Client: My target is a DUF2703 domain-containing protein from Chloroflexota, with this sequence: MDDDHTLQATVPAIDWEALLHDRGIPITLLYDESCPSYKLALEDIHQAIAEEGVRAEITTIRVTTEEQSRWLHFAGSPTILVQGQDIDTPLPGAPRGRTCRAYRLEDGRIAPLPSRETIRRALRAVQAQP

The starting design is a 68-residue minibinder: QFYLRNFIYLLRNNGDMSDEQILWLLEQILESAKKEGLSDESSKEIKILKKLYEKYKRKVEEKEKRRQ

This is the structural model for those sequences.
Amino acid sequence: MDDDHTLQATVPAIDWEALLHDRGIPITLLYDESCPSYKLALEDIHQAIAEEGVRAEITTIRVTTEEQSRWLHFAGSPTILVQGQDIDTPLPGAPRGRTCRAYRLEDGRIAPLPSRETIRRALRAVQAQP
Amino acid sequence: QFYLRNFIYLLRNNGDMSDEQILWLLEQILESAKKEGLSDESSKEIKILKKLYEKYKRKVEEKEKRRQ
Repeated sequence: MDDDHTLQATVPAIDWEALLHDRGIPITLLYDESCPSYKLALEDIHQAIAEEGVRAEITTIRVTTEEQSRWLHFAGSPTILVQGQDIDTPLPGAPRGRTCRAYRLEDGRIAPLPSRETIRRALRAVQAQP
Repeated sequence: QFYLRNFIYLLRNNGDMSDEQILWLLEQILESAKKEGLSDESSKEIKILKKLYEKYKRKVEEKEKRRQ
């Protein structure tokens, strides 16, 4: 079942054409407060937005229980979604849940944050959509 | 409207969310918007999100009553 059809029936006043064709980029930051690197991730997201010159807005969601983590398929803190899609898809077998997430950087190193270039690529990918 | 679009994308990407899960998600998005200074007086999308929140809140409350 397509949840978009359900929402259209629920809130018919929404101009779905305008909503879905808006070029502004919705970004979600999922985080667990126990992993403090999310603050730096937020700064990097702002910097990436400015560097790419795009319209974007950030929604922050704090994950506080393992149940919420399962609902969101939380891949660890921080997770950055651009249009609901993880900017750096976790590798099969990577730890999931309320843990501090590890990112593989372009040079192969493992870091607690994605590179700013990874964030920028995700923003550019949205801008390239027809 | 970034917050409503973000809600829609999160629903699409998380598949079959229950009424309780949708209610929680709406709470998080409204809280994030409030931190940025948005209100239902200043934003049509926040009014829409609040209507959705109230709908799901009633659905969850009715489910809780039937359980008791």

How does it sit?

Consultant: The structures and outcomes here are all computed, so experiments might tell a different story. Binder helix 1 runs from Phe2, against target Gly24 and Glu57, to Asn14, against target Leu72. Helix 2 lies along the target strand containing Thr59 and Ile61 and reaches target Trp71. Helix 3 meets target Leu7, Thr10, Val11 and Ile14.

Client: Take p.Phe2Gly with p.Lys55Ile. Binder Phe2 rests against target Gly24, Ile25 and Arg55 through Glu57, and binder Lys55 against target Thr10.

Consultant: Predicted binding is essentially unchanged, so the starting design remains the parent, the one we build on. Binder Gly2 only grazes the target, while Ile55 keeps the threonine contact. The phenyl ring seems dispensable here.

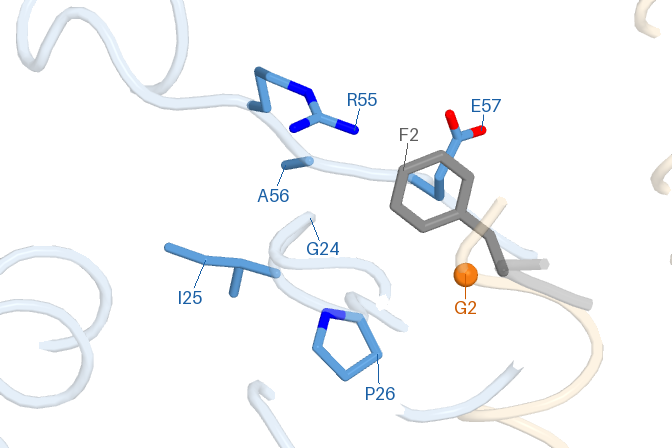
The p.Phe2Gly site beside target Gly24, Ile25 and Glu57, with the old side chain gray, the new residue orange and target residues blue. Throughout, dashed lines are the polar contacts of just the one model drawn; the text goes by what most predictions agree on, which may be fewer bonds.

Client: What about p.Phe7Val, p.Ser32Ala and p.Ile48Thr? Binder Phe7 touches target Leu7, Ser32 hydrogen-bonds to the target's Thr60 backbone, and Ile48 meets target Val11 and Ile14.

Consultant: That mutant ranks lower and cannot be placed reliably. Reduced hydrophobic packing or the missing hydroxyl could be responsible.

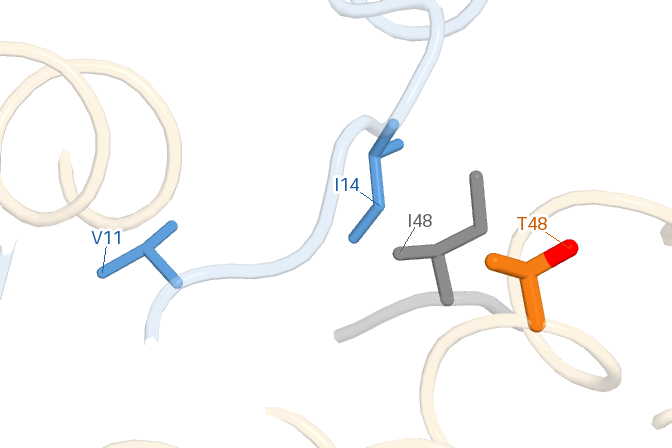
The p.Ile48Thr site with target Val11 and Ile14.

Client: And p.Asn13Arg with p.Lys35Glu? Binder Asn13 hydrogen-bonds to target Gln83, Gly84 and Gln85, while Lys35 grazes target Tyr31.

Consultant: It ranks far higher and becomes the parent. Binder Arg13 bonds to the backbone of target Leu72 and His73 and lies against target Leu81 and Gly84. Binder Asn14 gains a backbone bond to target His73, although Asn6 loses one to target Ile27. Glu35 only brushes target Thr60, so arginine's long reach and hydrogen-bond donors are the likelier explanation, but neither mutation is tested alone.

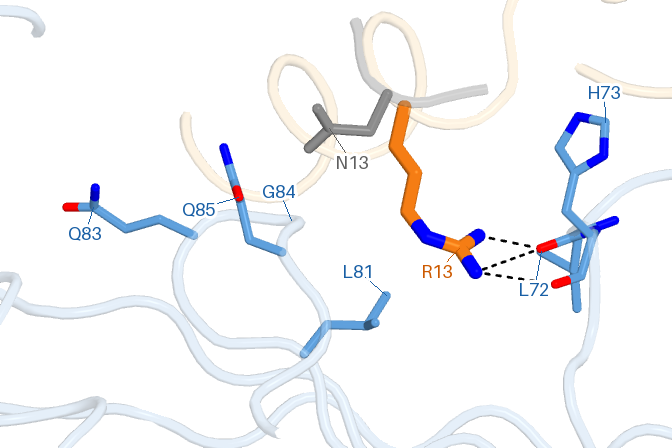
The p.Asn13Arg site with target Leu72, His73, Leu81 and Gly84.

Client: On that parent, consider p.Gln1His, p.Arg5Tyr and p.Gln21Met. Binder Gln1 grazes target Asp22, Arg5 forms a salt bridge with it and bonds to nearby backbone, and Gln21 touches target Trp71.

Consultant: The calculation strongly disfavors it. Binder His1 bonds to target Glu57, and Met21 keeps the tryptophan contact. Tyr5 still bonds to target backbone but cannot form the salt bridge. That loss, along with vanished bonds to target His73, may explain the drop.

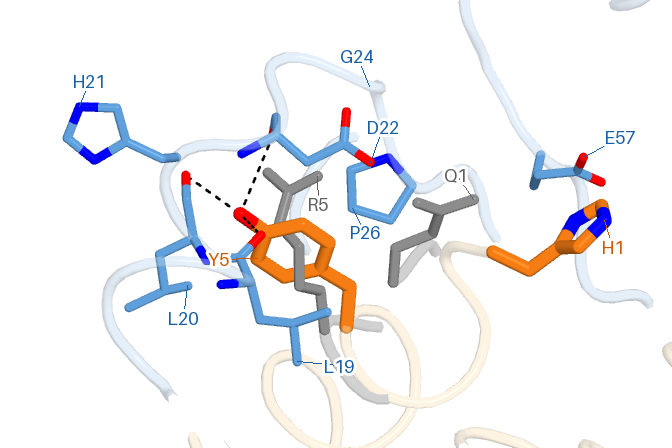
The p.Arg5Tyr and p.Gln1His sites with target Leu19, Asp22 and Glu57.

Client: How do p.Phe2Ser, p.Asn14Val and p.Lys55Val fare? Binder Phe2 covers the patch around target Gly24, Asn14 contacts target Leu72 and His73, and Lys55 meets target Thr10.

Consultant: Predicted binding is reduced. Binder Ser2 bonds to the target's Gly24 backbone, and Val55 retains its contact. Val14 touches target Trp71 and Leu72 without the His73 bond; perhaps its branched side chain fits this helix end poorly.

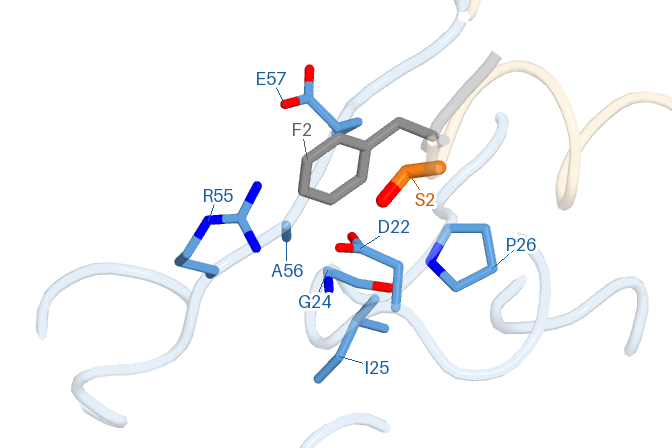
The p.Phe2Ser site with target Gly24, Pro26 and Glu57.

Client: What of p.Gln28Leu with p.Glu36Arg? Binder Gln28 lies against target Ile61, and Glu36 sits near the similarly charged target Glu57.

Consultant: This ranks much worse. The binder shifts: Leu28 still meets target Ile61, but Trp24 no longer does, and Arg36 finds no lasting partner. Reversing the charge yields no salt bridge, and the disturbed helix 2 packing may be the cost.

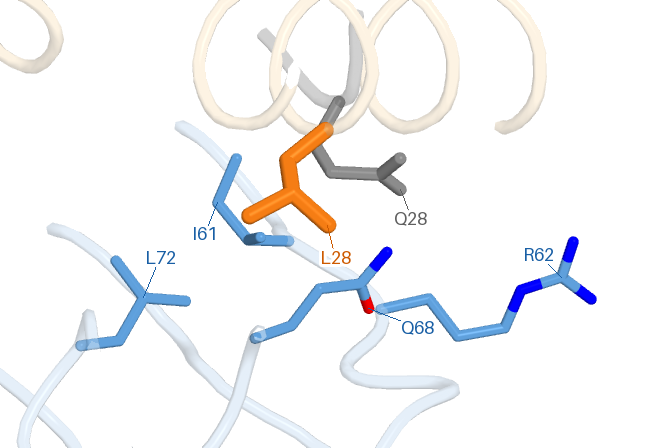
The p.Gln28Leu site with target Ile61, Gln68 and Leu72.

Client: Consider p.Tyr9Val, p.Gly15Tyr and p.Glu36Asn. Binder Tyr9 contacts target Pro26 and Gln83, Gly15 brushes target Met1, and Glu36 neighbors target Glu57.

Consultant: The mutant ranks lower. Binder Val9 trades target Pro26 for Gly84, Tyr15 makes no stable contact, and Asn36 only skims the surface. Losing the ring against proline may matter, as may binder Asn14's lost bond to target His73.

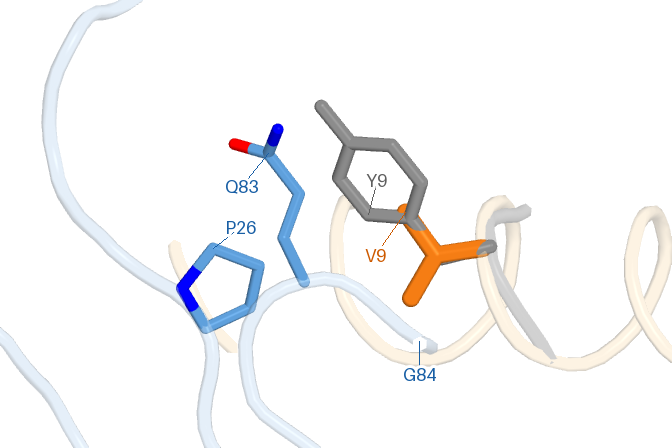
The p.Tyr9Val site with target Pro26, Gln83 and Gly84.

Client: And p.Asn6Trp, p.Leu10Gln and p.Asn14Ile? Binder Asn6 hydrogen-bonds to target Thr28 and Thr59, Leu10 touches target Thr28, and Asn14 contacts target Leu72 and His73.

Consultant: Predicted binding is sharply reduced, with no dependable placement. Tryptophan may be too bulky for the polar site between the threonines, though the other mutations could contribute.

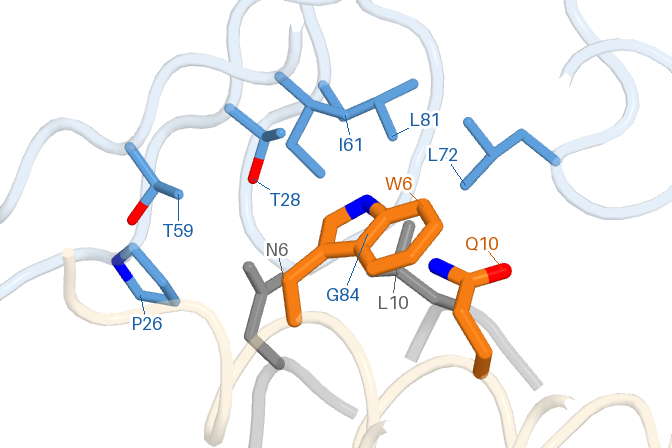
The p.Asn6Trp and p.Leu10Gln sites with target Pro26, Thr28 and Thr59.

Client: What happens with p.Phe2Ala, p.Tyr9Lys and p.Arg13Phe? Binder Phe2 covers target Gly24, Tyr9 meets target Pro26, and Arg13 bonds to target Leu72 and His73.

Consultant: It ranks far lower, and its binding mode is uncertain. Phenylalanine cannot supply arginine's side-chain hydrogen bonds, a plausible cost alongside removal of the tyrosine ring.

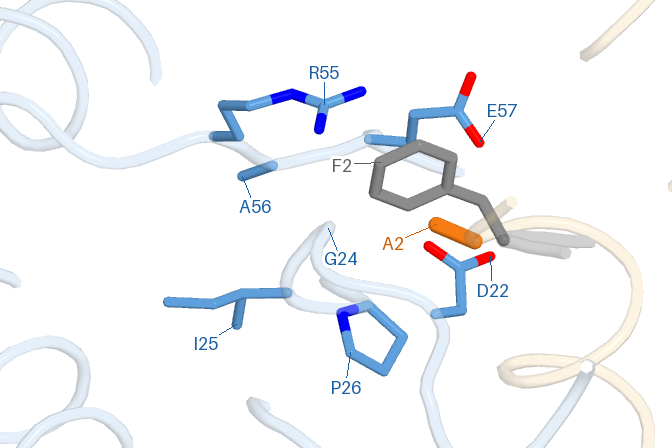
The p.Phe2Ala site with target Gly24, Ile25 and Glu57.

Client: How about p.Asn6Met with p.Tyr9Phe? Both original residues touch target Pro26, and binder Asn6 also bonds to target Thr28 and Thr59.

Consultant: The pair is disfavored by the calculation. Binder Phe9 keeps tyrosine's contacts, while Met6 lies against both threonines without hydrogen-bonding. That suggests packing cannot replace those bonds, though the missing tyrosine hydroxyl might also count.

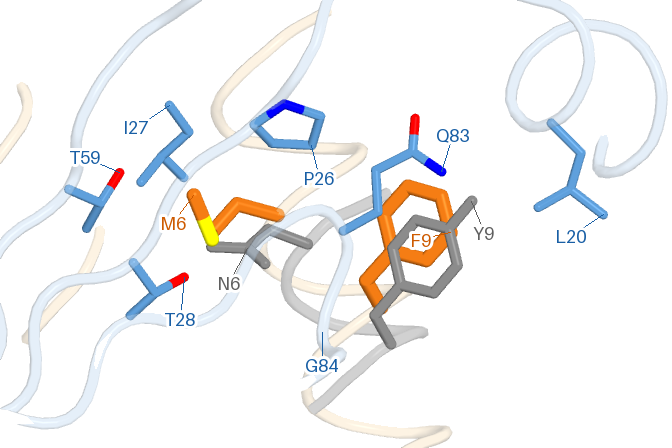
The p.Asn6Met and p.Tyr9Phe sites with target Pro26, Thr28, Thr59 and Gln83.

Client: Take p.Leu10Tyr with p.Gln21Arg. Binder Leu10 touches target Thr28, and Gln21 rests on target Trp71.

Consultant: This mutant ranks much worse, and no trustworthy arrangement emerges. Crowding by the larger tyrosine is conceivable, but there are no contacts to confirm it.

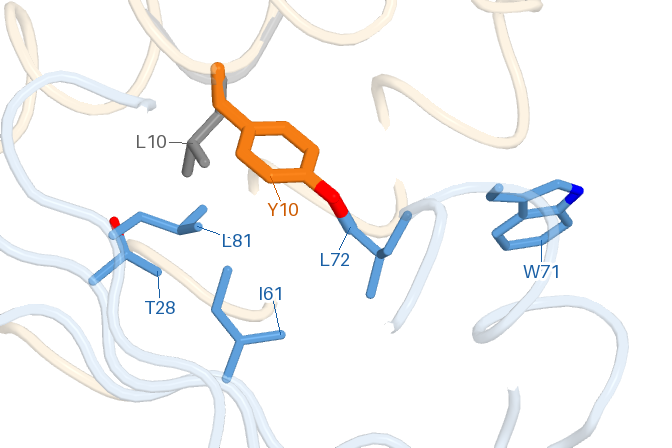
The p.Leu10Tyr site with target Thr28, Ile61 and Leu72.

Client: And p.Tyr9Asn, p.Trp24Ile and p.Ile29Leu? Binder Tyr9 meets target Pro26 and Gln83; Trp24 spans target Ile61, Gln68, Trp71 and Leu72; and Ile29 grazes target Thr59.

Consultant: They are strongly disfavored, leaving the binder's position unresolved. Two aromatic side chains disappear together, and their smaller replacements probably cannot cover the same surface.

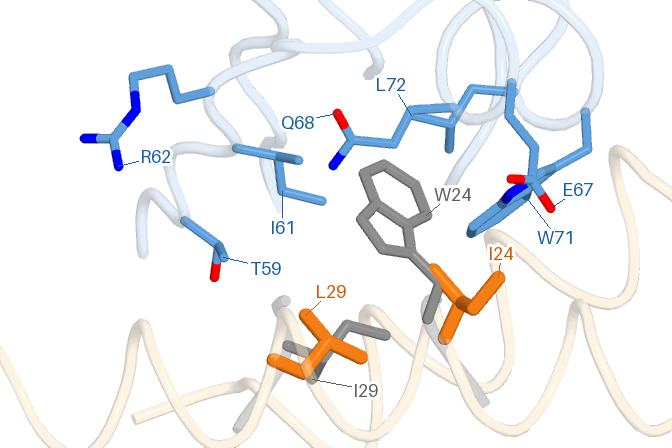
The p.Trp24Ile and p.Ile29Leu sites with target Thr59, Ile61, Trp71 and Leu72.

Client: What about p.Phe2Lys with p.Gln28His? Binder Phe2's patch includes target Arg55 and Glu57, and Gln28 touches target Ile61.

Consultant: Predicted binding is greatly reduced. Histidine might fit poorly against the isoleucine, or lysine might repel the arginine, but without a reliable structure those are guesses.

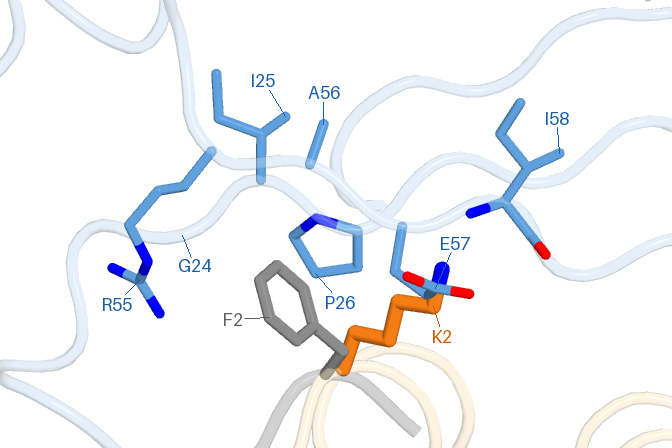
The p.Phe2Lys site, overlaid on the parent's pose, with target Gly24, Arg55 and Glu57.

Client: Consider p.Tyr9His, p.Arg13Val and p.Ser32Leu. Binder Tyr9 contacts target Pro26, Arg13 bonds to target Leu72 and His73, and Ser32 bonds to target Thr60.

Consultant: The mutant falls far lower in the ranking, with no clear docking position. Neither valine nor leucine has a side chain that can hydrogen-bond, so two polar anchors are probably lost.

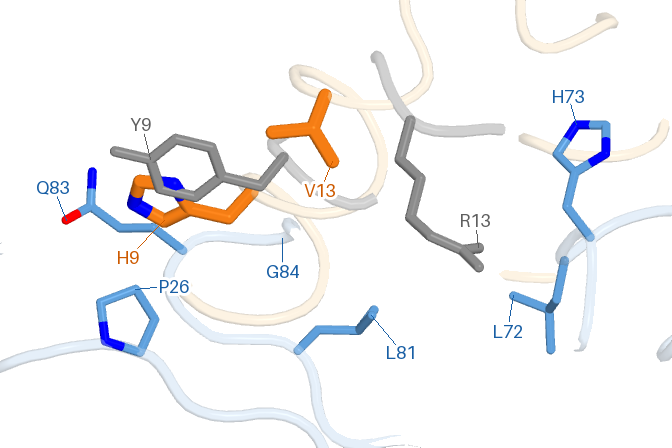
The p.Arg13Val and p.Tyr9His sites with target Pro26, Leu72, His73 and Gln83.

Client: How do p.Phe2Ser, p.Asn14Gly and p.Glu64Lys fare? Binder Phe2 covers the patch around target Gly24, Asn14 contacts target Leu72 and His73, and Glu64 has no regular partner.

Consultant: They rank about level with the parent, which stays. The binder shifts, with Ser2 against target Gly24, Pro26 and Glu57, Gly14 making only slight contact, and Lys64 unengaged. Binder Arg13 gains contacts with target Leu72 and His73, perhaps compensating. Serine at position 2 thus seems an unlikely sole cause of the earlier decline.

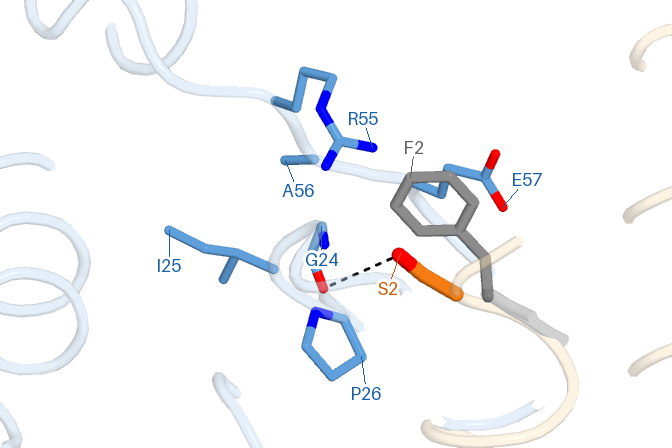
The p.Phe2Ser site with target Gly24, Pro26 and Glu57.

Client: And p.Phe2Met with p.Gly15Leu? Binder Phe2 occupies that same patch, while Gly15, in a loop, brushes target Met1.

Consultant: The calculation heavily disfavors them and cannot settle on a placement. Since position 2 tolerates some substitutions, I suspect the loop needs glycine's backbone flexibility, but contacts do not establish that.

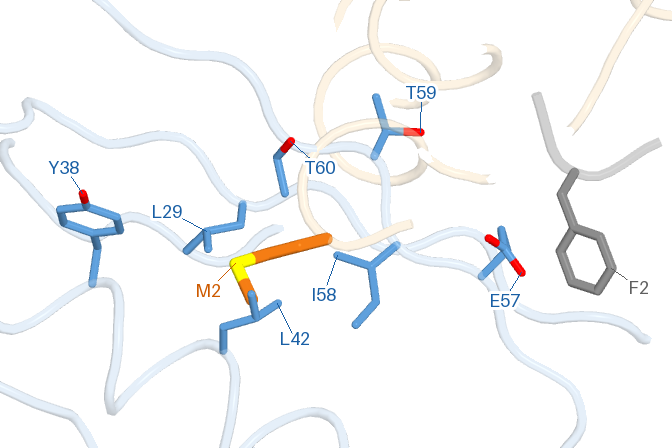
The p.Phe2Met site, overlaid on the parent's pose, with target Glu57, Ile58 and Thr59.

Client: What of p.Phe2Tyr, p.Trp24Tyr and p.Ser32Lys? Binder Phe2 meets target Gly24, Trp24 reaches target Ile61 and Trp71, and Ser32 contacts target Thr59 and Thr60.

Consultant: This ranks far worse, without a credible bound structure. Tyrosine may not fill tryptophan's space, and lysine may be too long to sit against the strand.

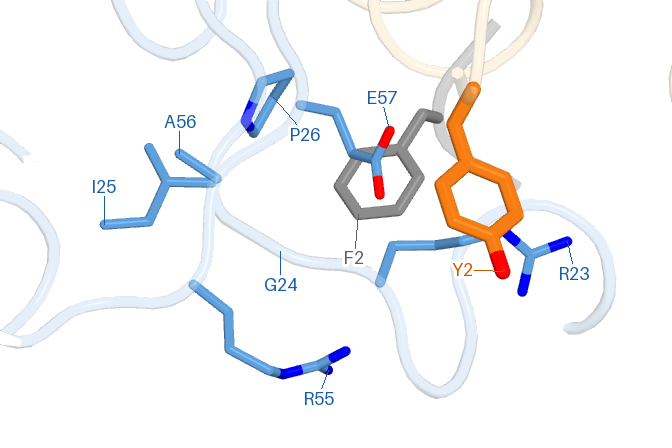
The p.Phe2Tyr site with target Gly24, Arg55 and Glu57.

Client: How about p.Gln1Ser, p.Ser32Asp and p.Lys59Arg? Binder Gln1 grazes target Leu19 and Asp22, Ser32 contacts target Thr59 and the Thr60 backbone, and Lys59 has no lasting contact.

Consultant: Predicted binding is improved, making this the parent. Binder Ser1 bonds to target Asp22 through both backbone and side chain. Asp32 keeps serine's contacts and adds a bond to the target's Thr60 side chain, while Arg59 stays unengaged. The added hydrogen bonds plausibly help, though their contributions cannot be separated.

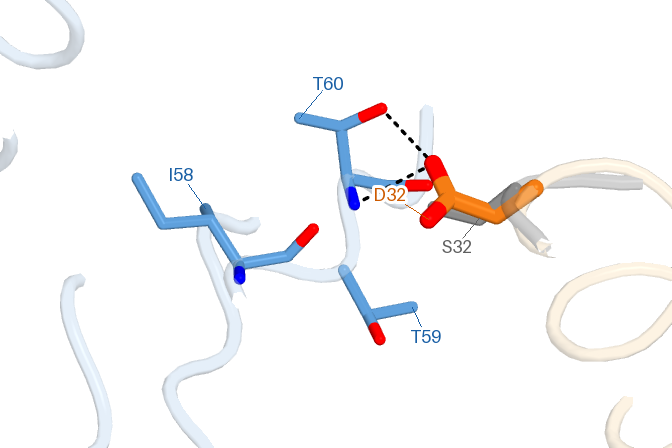
The p.Ser32Asp site with target Ile58, Thr59 and Thr60.

Client: Which design ranks best overall?

Consultant: This one: SFYLRNFIYLLRRNGDMSDEQILWLLEQILEDAKEEGLSDESSKEIKILKKLYEKYKRRVEEKEKRRQ

It carries p.Gln1Ser, p.Asn13Arg, p.Ser32Asp, p.Lys35Glu and p.Lys59Arg, ranks far above the start, and has a confidently predicted interface.

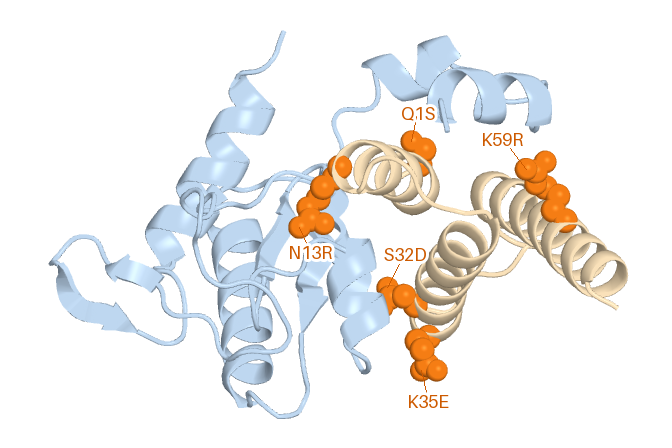
The final complex, with the target pale blue, the binder pale orange and side chains that differ from the start as orange spheres.

Client: So what does this target want from a binder?

Consultant: The predictions favor well-placed polar anchors. On the binder, that means arginine at 13 reaching the backbone of target Leu72 and His73, arginine at 5 and serine at 1 facing target Asp22, asparagine at 6 beside target Thr28, and a short polar residue such as aspartate at 32 against target Thr60.

Around these, they favor keeping tyrosine at 9 against target Pro26, tryptophan at 24 between target Ile61 and Trp71, and helix 3's hydrophobic contacts with target Val11. Binder position 2 can be small despite phenylalanine's broad footprint.

They disfavor mutants that add bulk at binder positions 6, 10 or 15, put long side chains at 32 or branched hydrophobic ones at 13 or 14, or replace Gln28 or Glu36. Every mutant combines mutations, so each single-position preference remains an inference.